# Side-chain substitutions in a minibinder against an Aliidiomarina DUF4426 protein

The site on this DUF4426 domain-containing protein from Aliidiomarina mixes greasy and polar chemistry. Its strands and an adjoining helix present aromatic rings among charged side chains and open backbone groups, so a binder must cover the rings without stranding their polar neighbours. All structures and binding outcomes described here were computed, not measured.

Target sequence: MGAYTQLIARGLFMTLMLFAATVSAQQTAQVQGGQFERLGSWEVHYSAFPSSFLQPEVAQAYNLVRSRAQAVISISVLDQESKQSQRVAMSGYALNSLGQRKELNFRRITEGDALYYLSSIQHGNDDRYRFFITIRHGDNSEELRFTQTFYRN

Starting 69-residue binder: DIDEAMSDTFGSKEKIEEFIENMKDNVKKARKKGYSDEEILEGFKINFKLFPKRVREYLLEEVKKILKQ

Modelled complex:
């Protein structure tokens, strides 16, 4: 149990460190397009930002804590042709820079004529996350992937 | 005041500048994908909807400046 277990753990740790460093360096500079993507028949708008970016009224109305240590993921799904907001099922997870998985729970909100699906996660300073979000309606299923780095200060 | 709202939201001038540089990159990528400037602007309006009004208005003016380039 002793020496072999430590060698295996040491190897996994070094592999994880190299993997995390490579991913962080490659993806800090860029976010996709105008922060939307066409997926099947949908146009999916997405943002990931510190919860301190929320209007205080929105944060209070939806019981969200405003903090630079908490990230908000905001998704709006439109029909690609009509541009009308679509009510969908949404689930997903995020991987931090260490590859730790955090499940996302989405809450649907309405702002004006638009529907937004909001989720939140706690993060550290300069913490890079990769998001994997599944959007479903009936038999239709699409996956949104993006990367975002959060800063506490 | 807009400087205070921007500072409260972003935390520093450097973060504001970084955000604007990311906006420039996003416009370049959206144009390469064949999106019109109107579609790009509308996408930013949707993404910024939940931000404080003064911050949203400032950032949308920056988007318009970028689209003129």
């Amino acid at each position: 149990m002793g020496a072999y277990t430590q060698l295996i753990a040491r190897g996994l740790f070094m592999t994880l460190m190299l993997f995390a460093a490579t991913v962080s360096a490659q993806q800090t500079a860029q976010v996709q397009g105008g922060q939307f993507e066409r997926l099947g028949s949908w146009e999916v708008h997405y943002s990931a930002f510190p919860s301190s970016f929320l209007q205080p009224e929105v944060a209070q109305a939806y019981n969200l804590v405003r903090s630079r240590a908490q990230a908000v993921i905001s998704i709006s799904v439109l029909d690609q042709e009509s541009k009308q907001s679509q009510r969908v099922a949404m689930s997903g997870y995020a991987l931090n820079s260490l590859g730790q998985r955090k499940e996302l729970n989405f809450r649907r909100i309405t702002e004006g004529d638009a529907l937004y699906y909001l989720s939140s996660i706690q993060h550290g300073n300069d913490d890079r996350y990769r998001f994997f979000i599944t959007i479903r309606h009936g038999d239709n299923s699409e996956e949104l992937r993006f990367t975002q780095t959060f800063y506490r200060n | 005041d807009i400087d205070e709202a921007m500072s409260d939201t972003f935390g520093s001038k450097e973060k504001i500048e970084e955000f604007i540089e990311n906006m420039k990159d996003n416009v370049k990528k959206a144009r390469k994908k064949g999106y019109s400037d109107e579609e790009i602007l509308e996408g930013f309006k949707i993404n910024f909807k939940l931000f404080p009004k003064r911050v949203r208005e400032y950032l949308l003016e920056e988007v318009k400046k970028i689209l003129k380039q």

The binder initially laid its third helix across the target's strands, while its first helix and the loop after the third met target F53. Each round made substitutions in the best design so far.

## The third helix and the strands

Round 1 made D8->S/I46->F. The binder's D8 backbone had hydrogen-bonded to target R68, and I46 had rested on target H45 and Y116. With these substitutions, predicted binding weakened. S8 only grazed R68. F46 additionally reached target S76, L78 and A114, but binder L50 lost target I109, so the ring may have disturbed neighbouring packing.

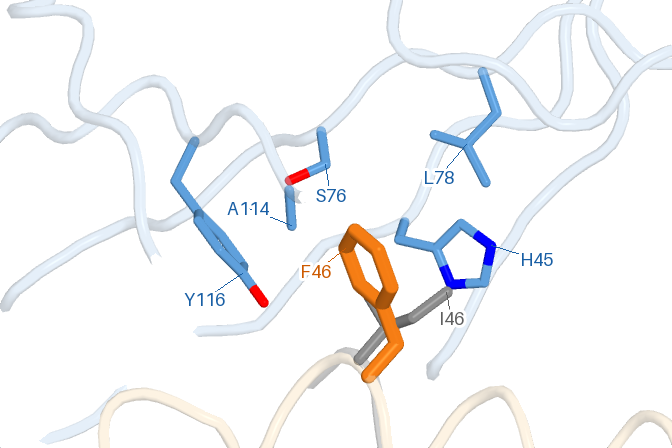
I46->F near target H45, S76, L78, A114 and Y116, with the old side chain gray, the new one orange and target residues blue. Only one of the repeated predictions is pictured each time, with dashes for its possible hydrogen bonds; the description keeps to bonds found in a majority of the models.

Round 2 introduced I46->Q/L50->F. Beside I46, binder L50 had nestled among target L54, I109, E111, Y116 and L118. Computationally, this binder bound far less well than the best design so far. Q46 kept only target H45, while F50 lost I109, E111 and L118 and reached V58 and S74. Reduced nonpolar cover around Y116 was a plausible cause.

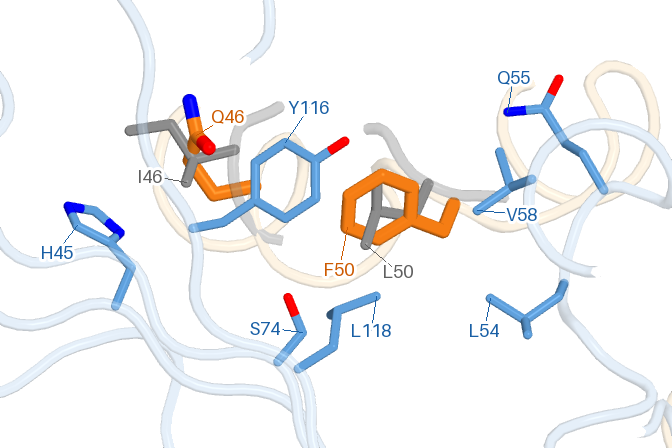
L50->F and I46->Q near target H45, L54, V58 and Y116.

Round 3 paired D25->E/L50->N, changing a residue with no steady target contact and the same leucine. In this variant, the modelled hold on the target was much weaker. E25 remained unengaged. N50 hydrogen-bonded to target S74 and Y116, but these bonds apparently could not replace the leucine's hydrophobic packing.

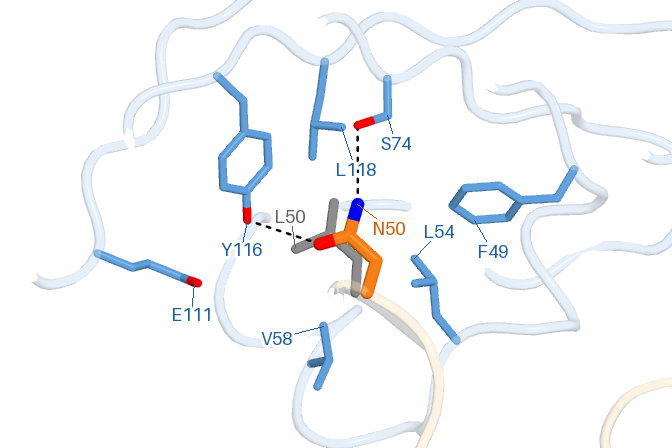
L50->N near target S74, Y116 and L118.

Round 4 tested E18->D/N47->T. Binder E18 had no steady contact, and N47 only skimmed the target around G34 and S47. The resulting binder outperformed the starting design in predicted binding, and both substitutions were carried forward. D18 made no lasting contact, whereas T47 lay against target Q32, G33, S47 and F49 and hydrogen-bonded to S47. Threonine's compact pairing of methyl and hydroxyl probably suited this mixed surface, although it was not tested alone.

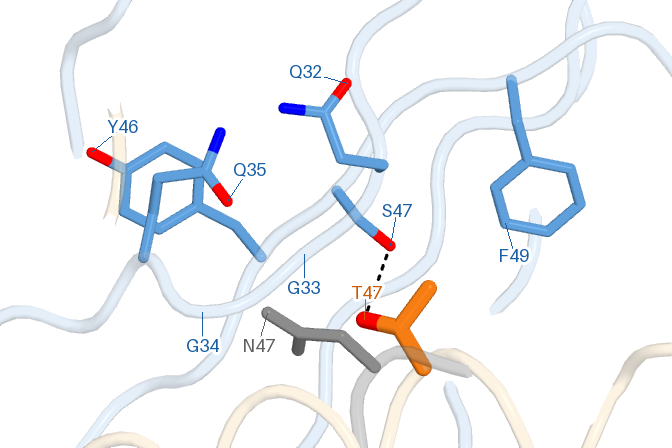
N47->T near target Q32, G33, S47 and F49.

## The flanking loops and the centre

Round 5 made G11->I/Y35->F. Binder G11 had brushed target R68, and Y35 had lain on target F36 and hydrogen-bonded to its backbone. Once these were introduced, the computed interaction stayed about the same, and neither was kept. F35 spread over target F36, E37, R38 and E43. I11 met target S52 and F53 as binder T9 and F10 left F53, so gains and losses may have cancelled.

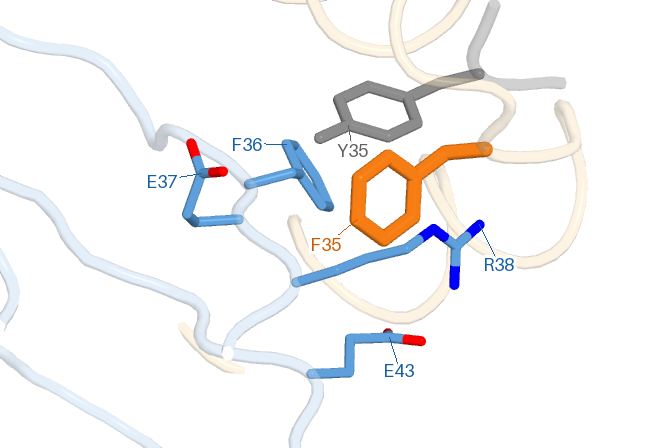
Y35->F near target F36, E37, R38 and E43.

Round 6 combined G11->P/T47->Y, replacing that glycine and the threonine bonded to target S47. With this pair, predicted binding fell sharply. The binder shifted: P11 met target F53, and Y47 retained only packing against S47. The large ring may not have fitted, and proline may have strained the loop.

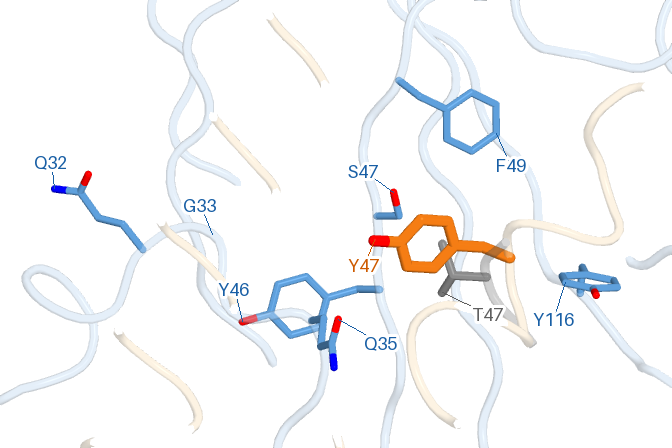
T47->Y near target Q32, G33, S47 and F49.

Round 7 introduced N22->Q/I46->E. Binder N22 had hydrogen-bonded to target Q27 and touched Q32, while I46 still covered target H45 and Y116. Computationally, the variant compared very poorly with the best design so far. Q22 bonded to the backbone of target V31, and E46 kept only its own backbone bond to Y116. Putting a charge where a hydrocarbon had packed was probably costly.

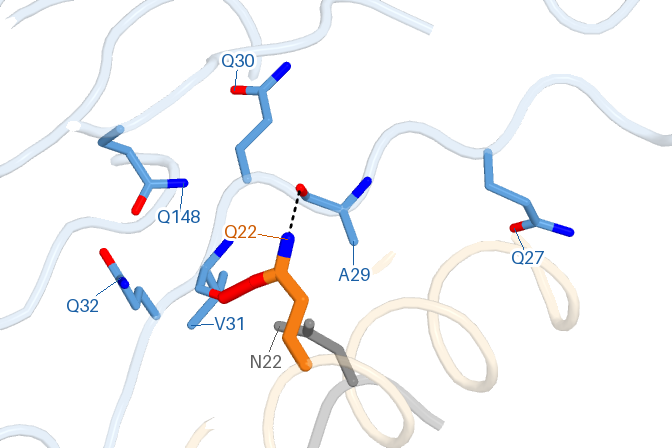
N22->Q near target Q27, V31 and Q32.

## The aromatic patch around target F49 and F53

Round 8 tested F10->Y/L50->G. Binder F10 had rested on target F53, and L50 now sat against target F49 and Y116. In this variant, the predicted hold was far weaker. No reliable bound arrangement emerged, leaving no contacts to interpret. Glycine removes the side chain and tends to loosen helices, and either effect could have contributed.

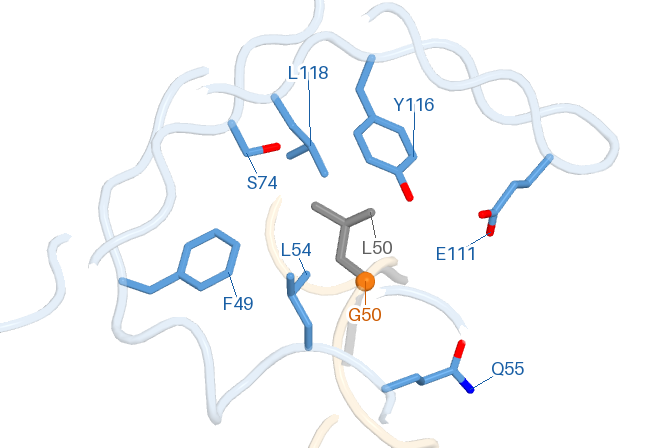
L50->G near target F49, Q55, Y116 and L118.

Round 9 made F10->Y/T47->M, again changing the ring on target F53 and the threonine on target S47. This binder underperformed the best design so far in modelled binding. Y10 left F53 and barely reached target R68. M47 still touched target G33, S47 and F49 but lacked the hydroxyl bond. Either loss might have mattered.

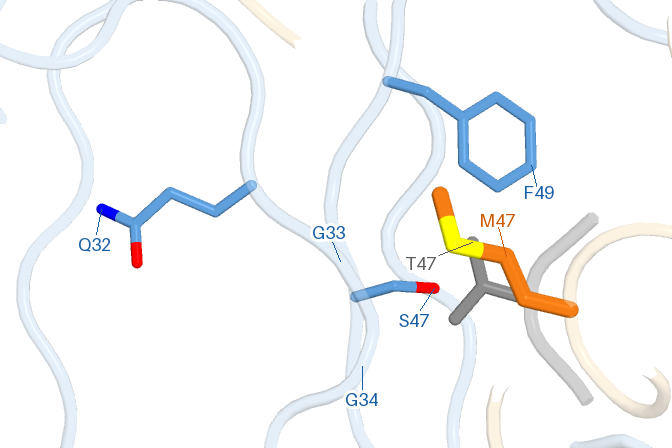
T47->M near target G33, S47 and F49.

Round 10 paired F10->Q/F51->K. Both binder rings had touched target F53, and F51 also met target F49. Once the pair was introduced, the predicted interaction weakened greatly. The binder moved, and neither new side chain made more than glancing contact. Polar replacements probably left the target's aromatic patch poorly covered.

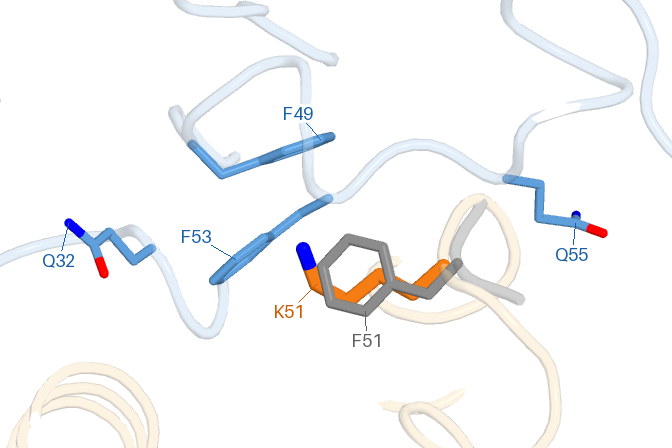
F51->K near target F49, F53 and Q55.

Round 11 introduced L50->F/P52->L. Binder L50 had contacted target F49 and Y116, and P52 had leaned on target Q55. With these changes, computed binding declined. F50 reached target V58, I109, E111, Y116 and L118, and L52 touched L54 and formed a backbone bond with F53. However, binder I46 lost its backbone bond to Y116 and F19 left F53, suggesting that the added bulk unsettled the fit.

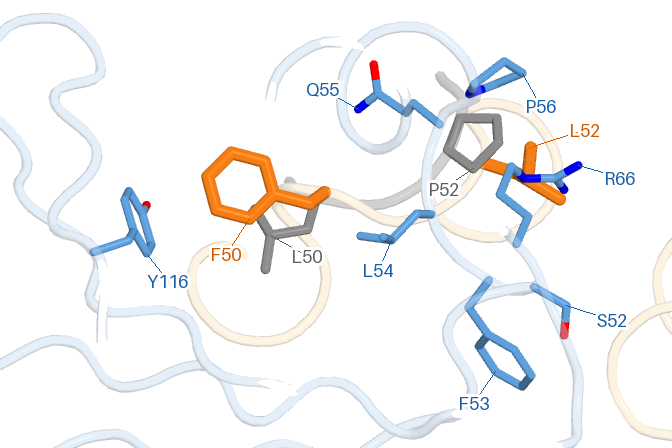
L50->F and P52->L near target F53, L54, Q55 and Y116.

## The second helix and the surface around target F36

Round 12 tested N22->Y/E39->P. Binder N22 had bonded to target Q27, while E39 had touched target F36 and formed a salt bridge with R38. Computationally, this variant bound less favorably than the best design so far. The binder shifted, Y22 bonded to target Q148, and P39 made only slight contact. The lost salt bridge or a distorted helix could have been responsible.

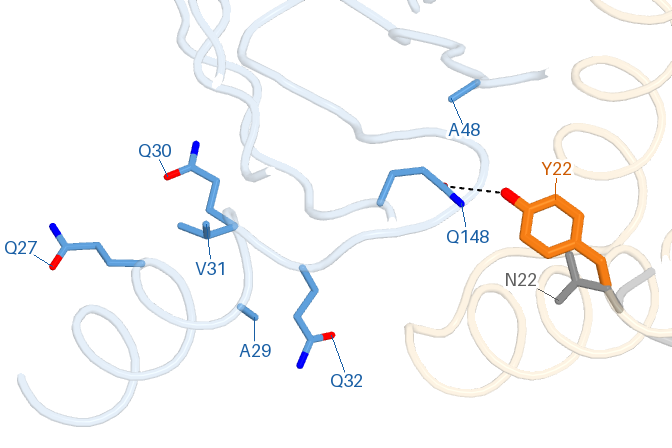
N22->Y near target Q27, Q32 and Q148.

Round 13 made I16->A/Y35->F. Binder I16 had no steady target contact, and Y35 had packed and hydrogen-bonded at target F36. In this variant, the predicted hold was stronger, and both substitutions were carried forward. F35 covered target F36, E37, R38 and E43, and the second helix gained contacts with target G33, G34 and F36, although binder T47 lost packing on S47 and F49. A16 made no contact but may have helped that helix settle. Since Y35->F had brought no net gain in round 5, it could not be credited alone.

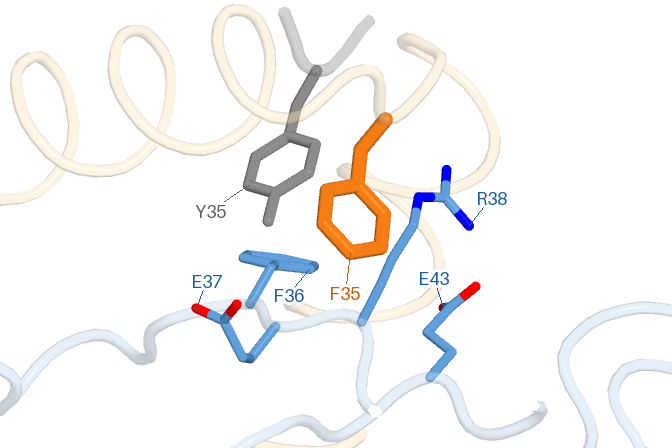
Y35->F beside target F36, E37, R38 and E43.

Round 14 combined K15->E/A30->S. Binder K15 had hydrogen-bonded to target N153 while lying near the like-charged R68, and A30 had touched target F36. This binder fell short of the best design so far in predicted binding. E15 formed a salt bridge with R68, which apparently did not offset losing N153 and most of the contact between position 30 and F36.

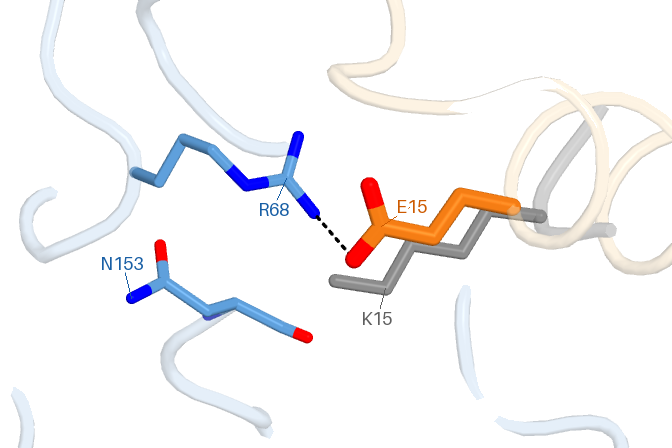
K15->E near target R68 and N153.

Round 15 introduced N22->S/I46->L. Binder N22 no longer had a steady contact, and I46 lay on target Y116. Once these were in place, the modelled interaction weakened. S22 bonded to the backbone of target V31, and L46 added target H45, S76 and A114 while keeping Y116. These contacts did not explain the decline.

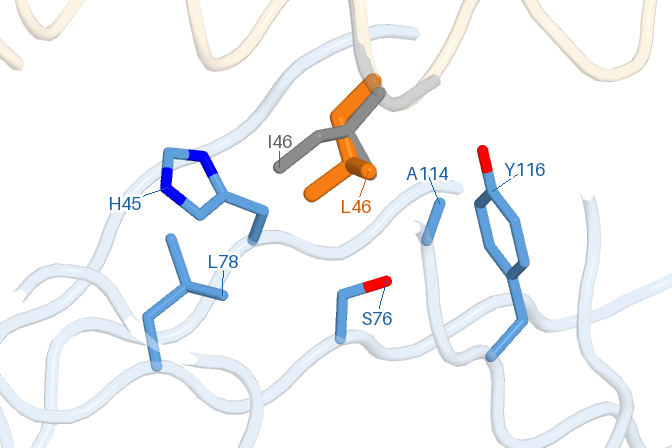
I46->L near target H45, S76, A114 and Y116.

Round 16 tested F10->P/K15->D, replacing the binder's ring on target F53 and its lysine on target N153. With this pair, predicted binding worsened. D15 touched target P50 and F53 and formed a salt bridge with R68, but P10 and binder T9 both lost F53. Again, the new ion pair seemed not to repay the contacts given up.

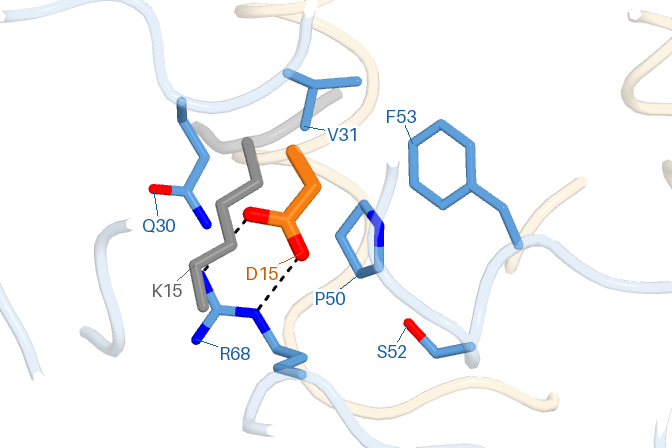
K15->D near target P50, F53 and R68, with the old binder laid onto the new pose.

## The third helix and its following loop

Round 17 made G43->A/F44->M. Binder G43 had lightly touched target F36 and H45, and F44 had packed against F36. Computationally, the variant bound far worse than the best design so far. A43 pressed on both target residues, and M44 still met F36. The contacts offered little explanation, though the added methyl may have crowded a close approach, or methionine may have supported the fold less well.

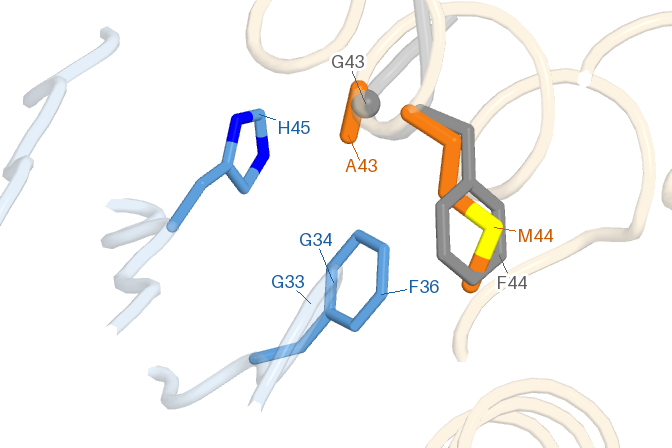
G43->A and F44->M near target F36 and H45.

Round 18 paired G11->D/P52->D. Binder G11 had lain at the fringe of target R68, and P52 against target Q55. In this variant, the computed hold was weaker. D11 formed a salt bridge with R68, but D52 scarcely reached Q55. Losing proline's packing and rigidity may have outweighed an exposed ion pair.

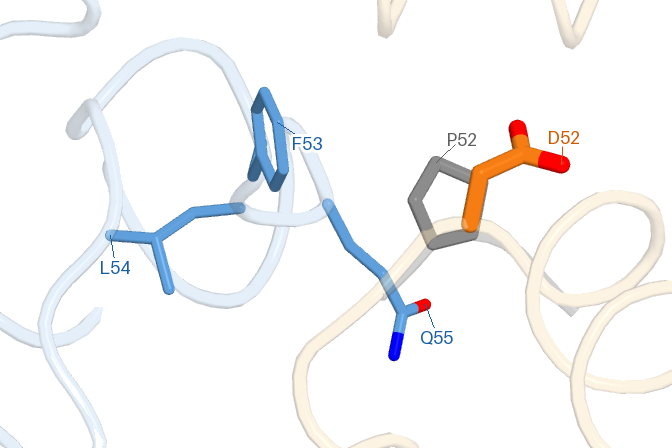
P52->D near target F53, L54 and Q55.

Round 19 introduced F51->K/P52->V, where the binder had covered target F49, F53 and Q55. This binder greatly underperformed the best design so far in predicted binding. K51 still lay on F49 and F53, and V52 formed a backbone bond with F53, but binder F19 lost that residue. A flexible, charged chain was probably a poor stand-in for an aromatic ring.

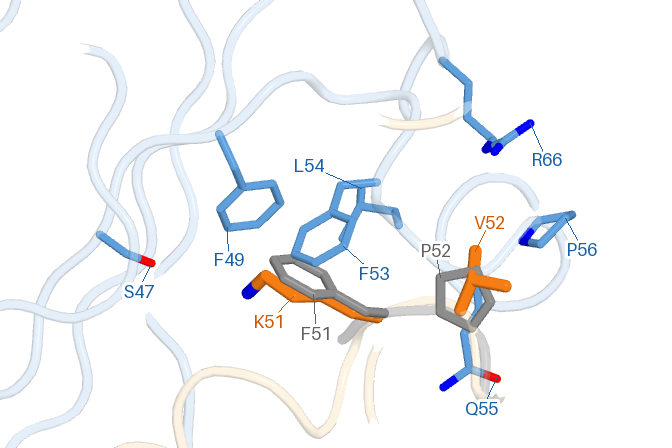
F51->K and P52->V near target F49, F53 and Q55.

## What the site favors

The best design overall came from round 13 and carried I16->A/E18->D/Y35->F/N47->T. It was predicted to bind far better than the starting design, with a confidently modelled interface.

Final binder: DIDEAMSDTFGSKEKAEDFIENMKDNVKKARKKGFSDEEILEGFKITFKLFPKRVREYLLEEVKKILKQ

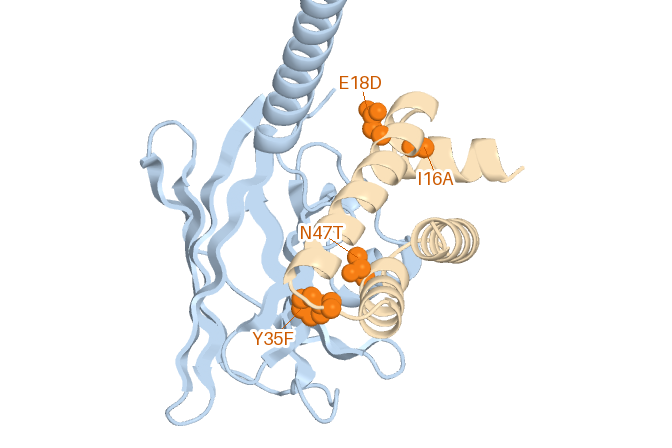
The final complex, with the target pale blue, the binder pale orange and side chains that differ from the start as orange spheres.

The predictions favored nonpolar cover for the target's aromatic residues: binder F10, F19 and F51 on target F53, F51 also on F49, and I46 and L50 on Y116. Around target F36, they favored binder A30, F35, I40 and F44, with glycine retained at 43 and compact threonine at 47. Polar support came from binder K33 and E39 pairing with target E37 and R38, K15 bonding to N153, and backbone bonds to Q55 and Y116, with binder P52 resting on Q55.

Because substitutions came in pairs, individual preferences remained inferences. The predictions argued against polar residues at binder positions 10, 46, 50 and 51, larger side chains at 47, rings at 46 or 50, and replacing P52. Extra contacts did not guarantee better predicted binding, and no variant that added a salt bridge to target R68 improved on its parent.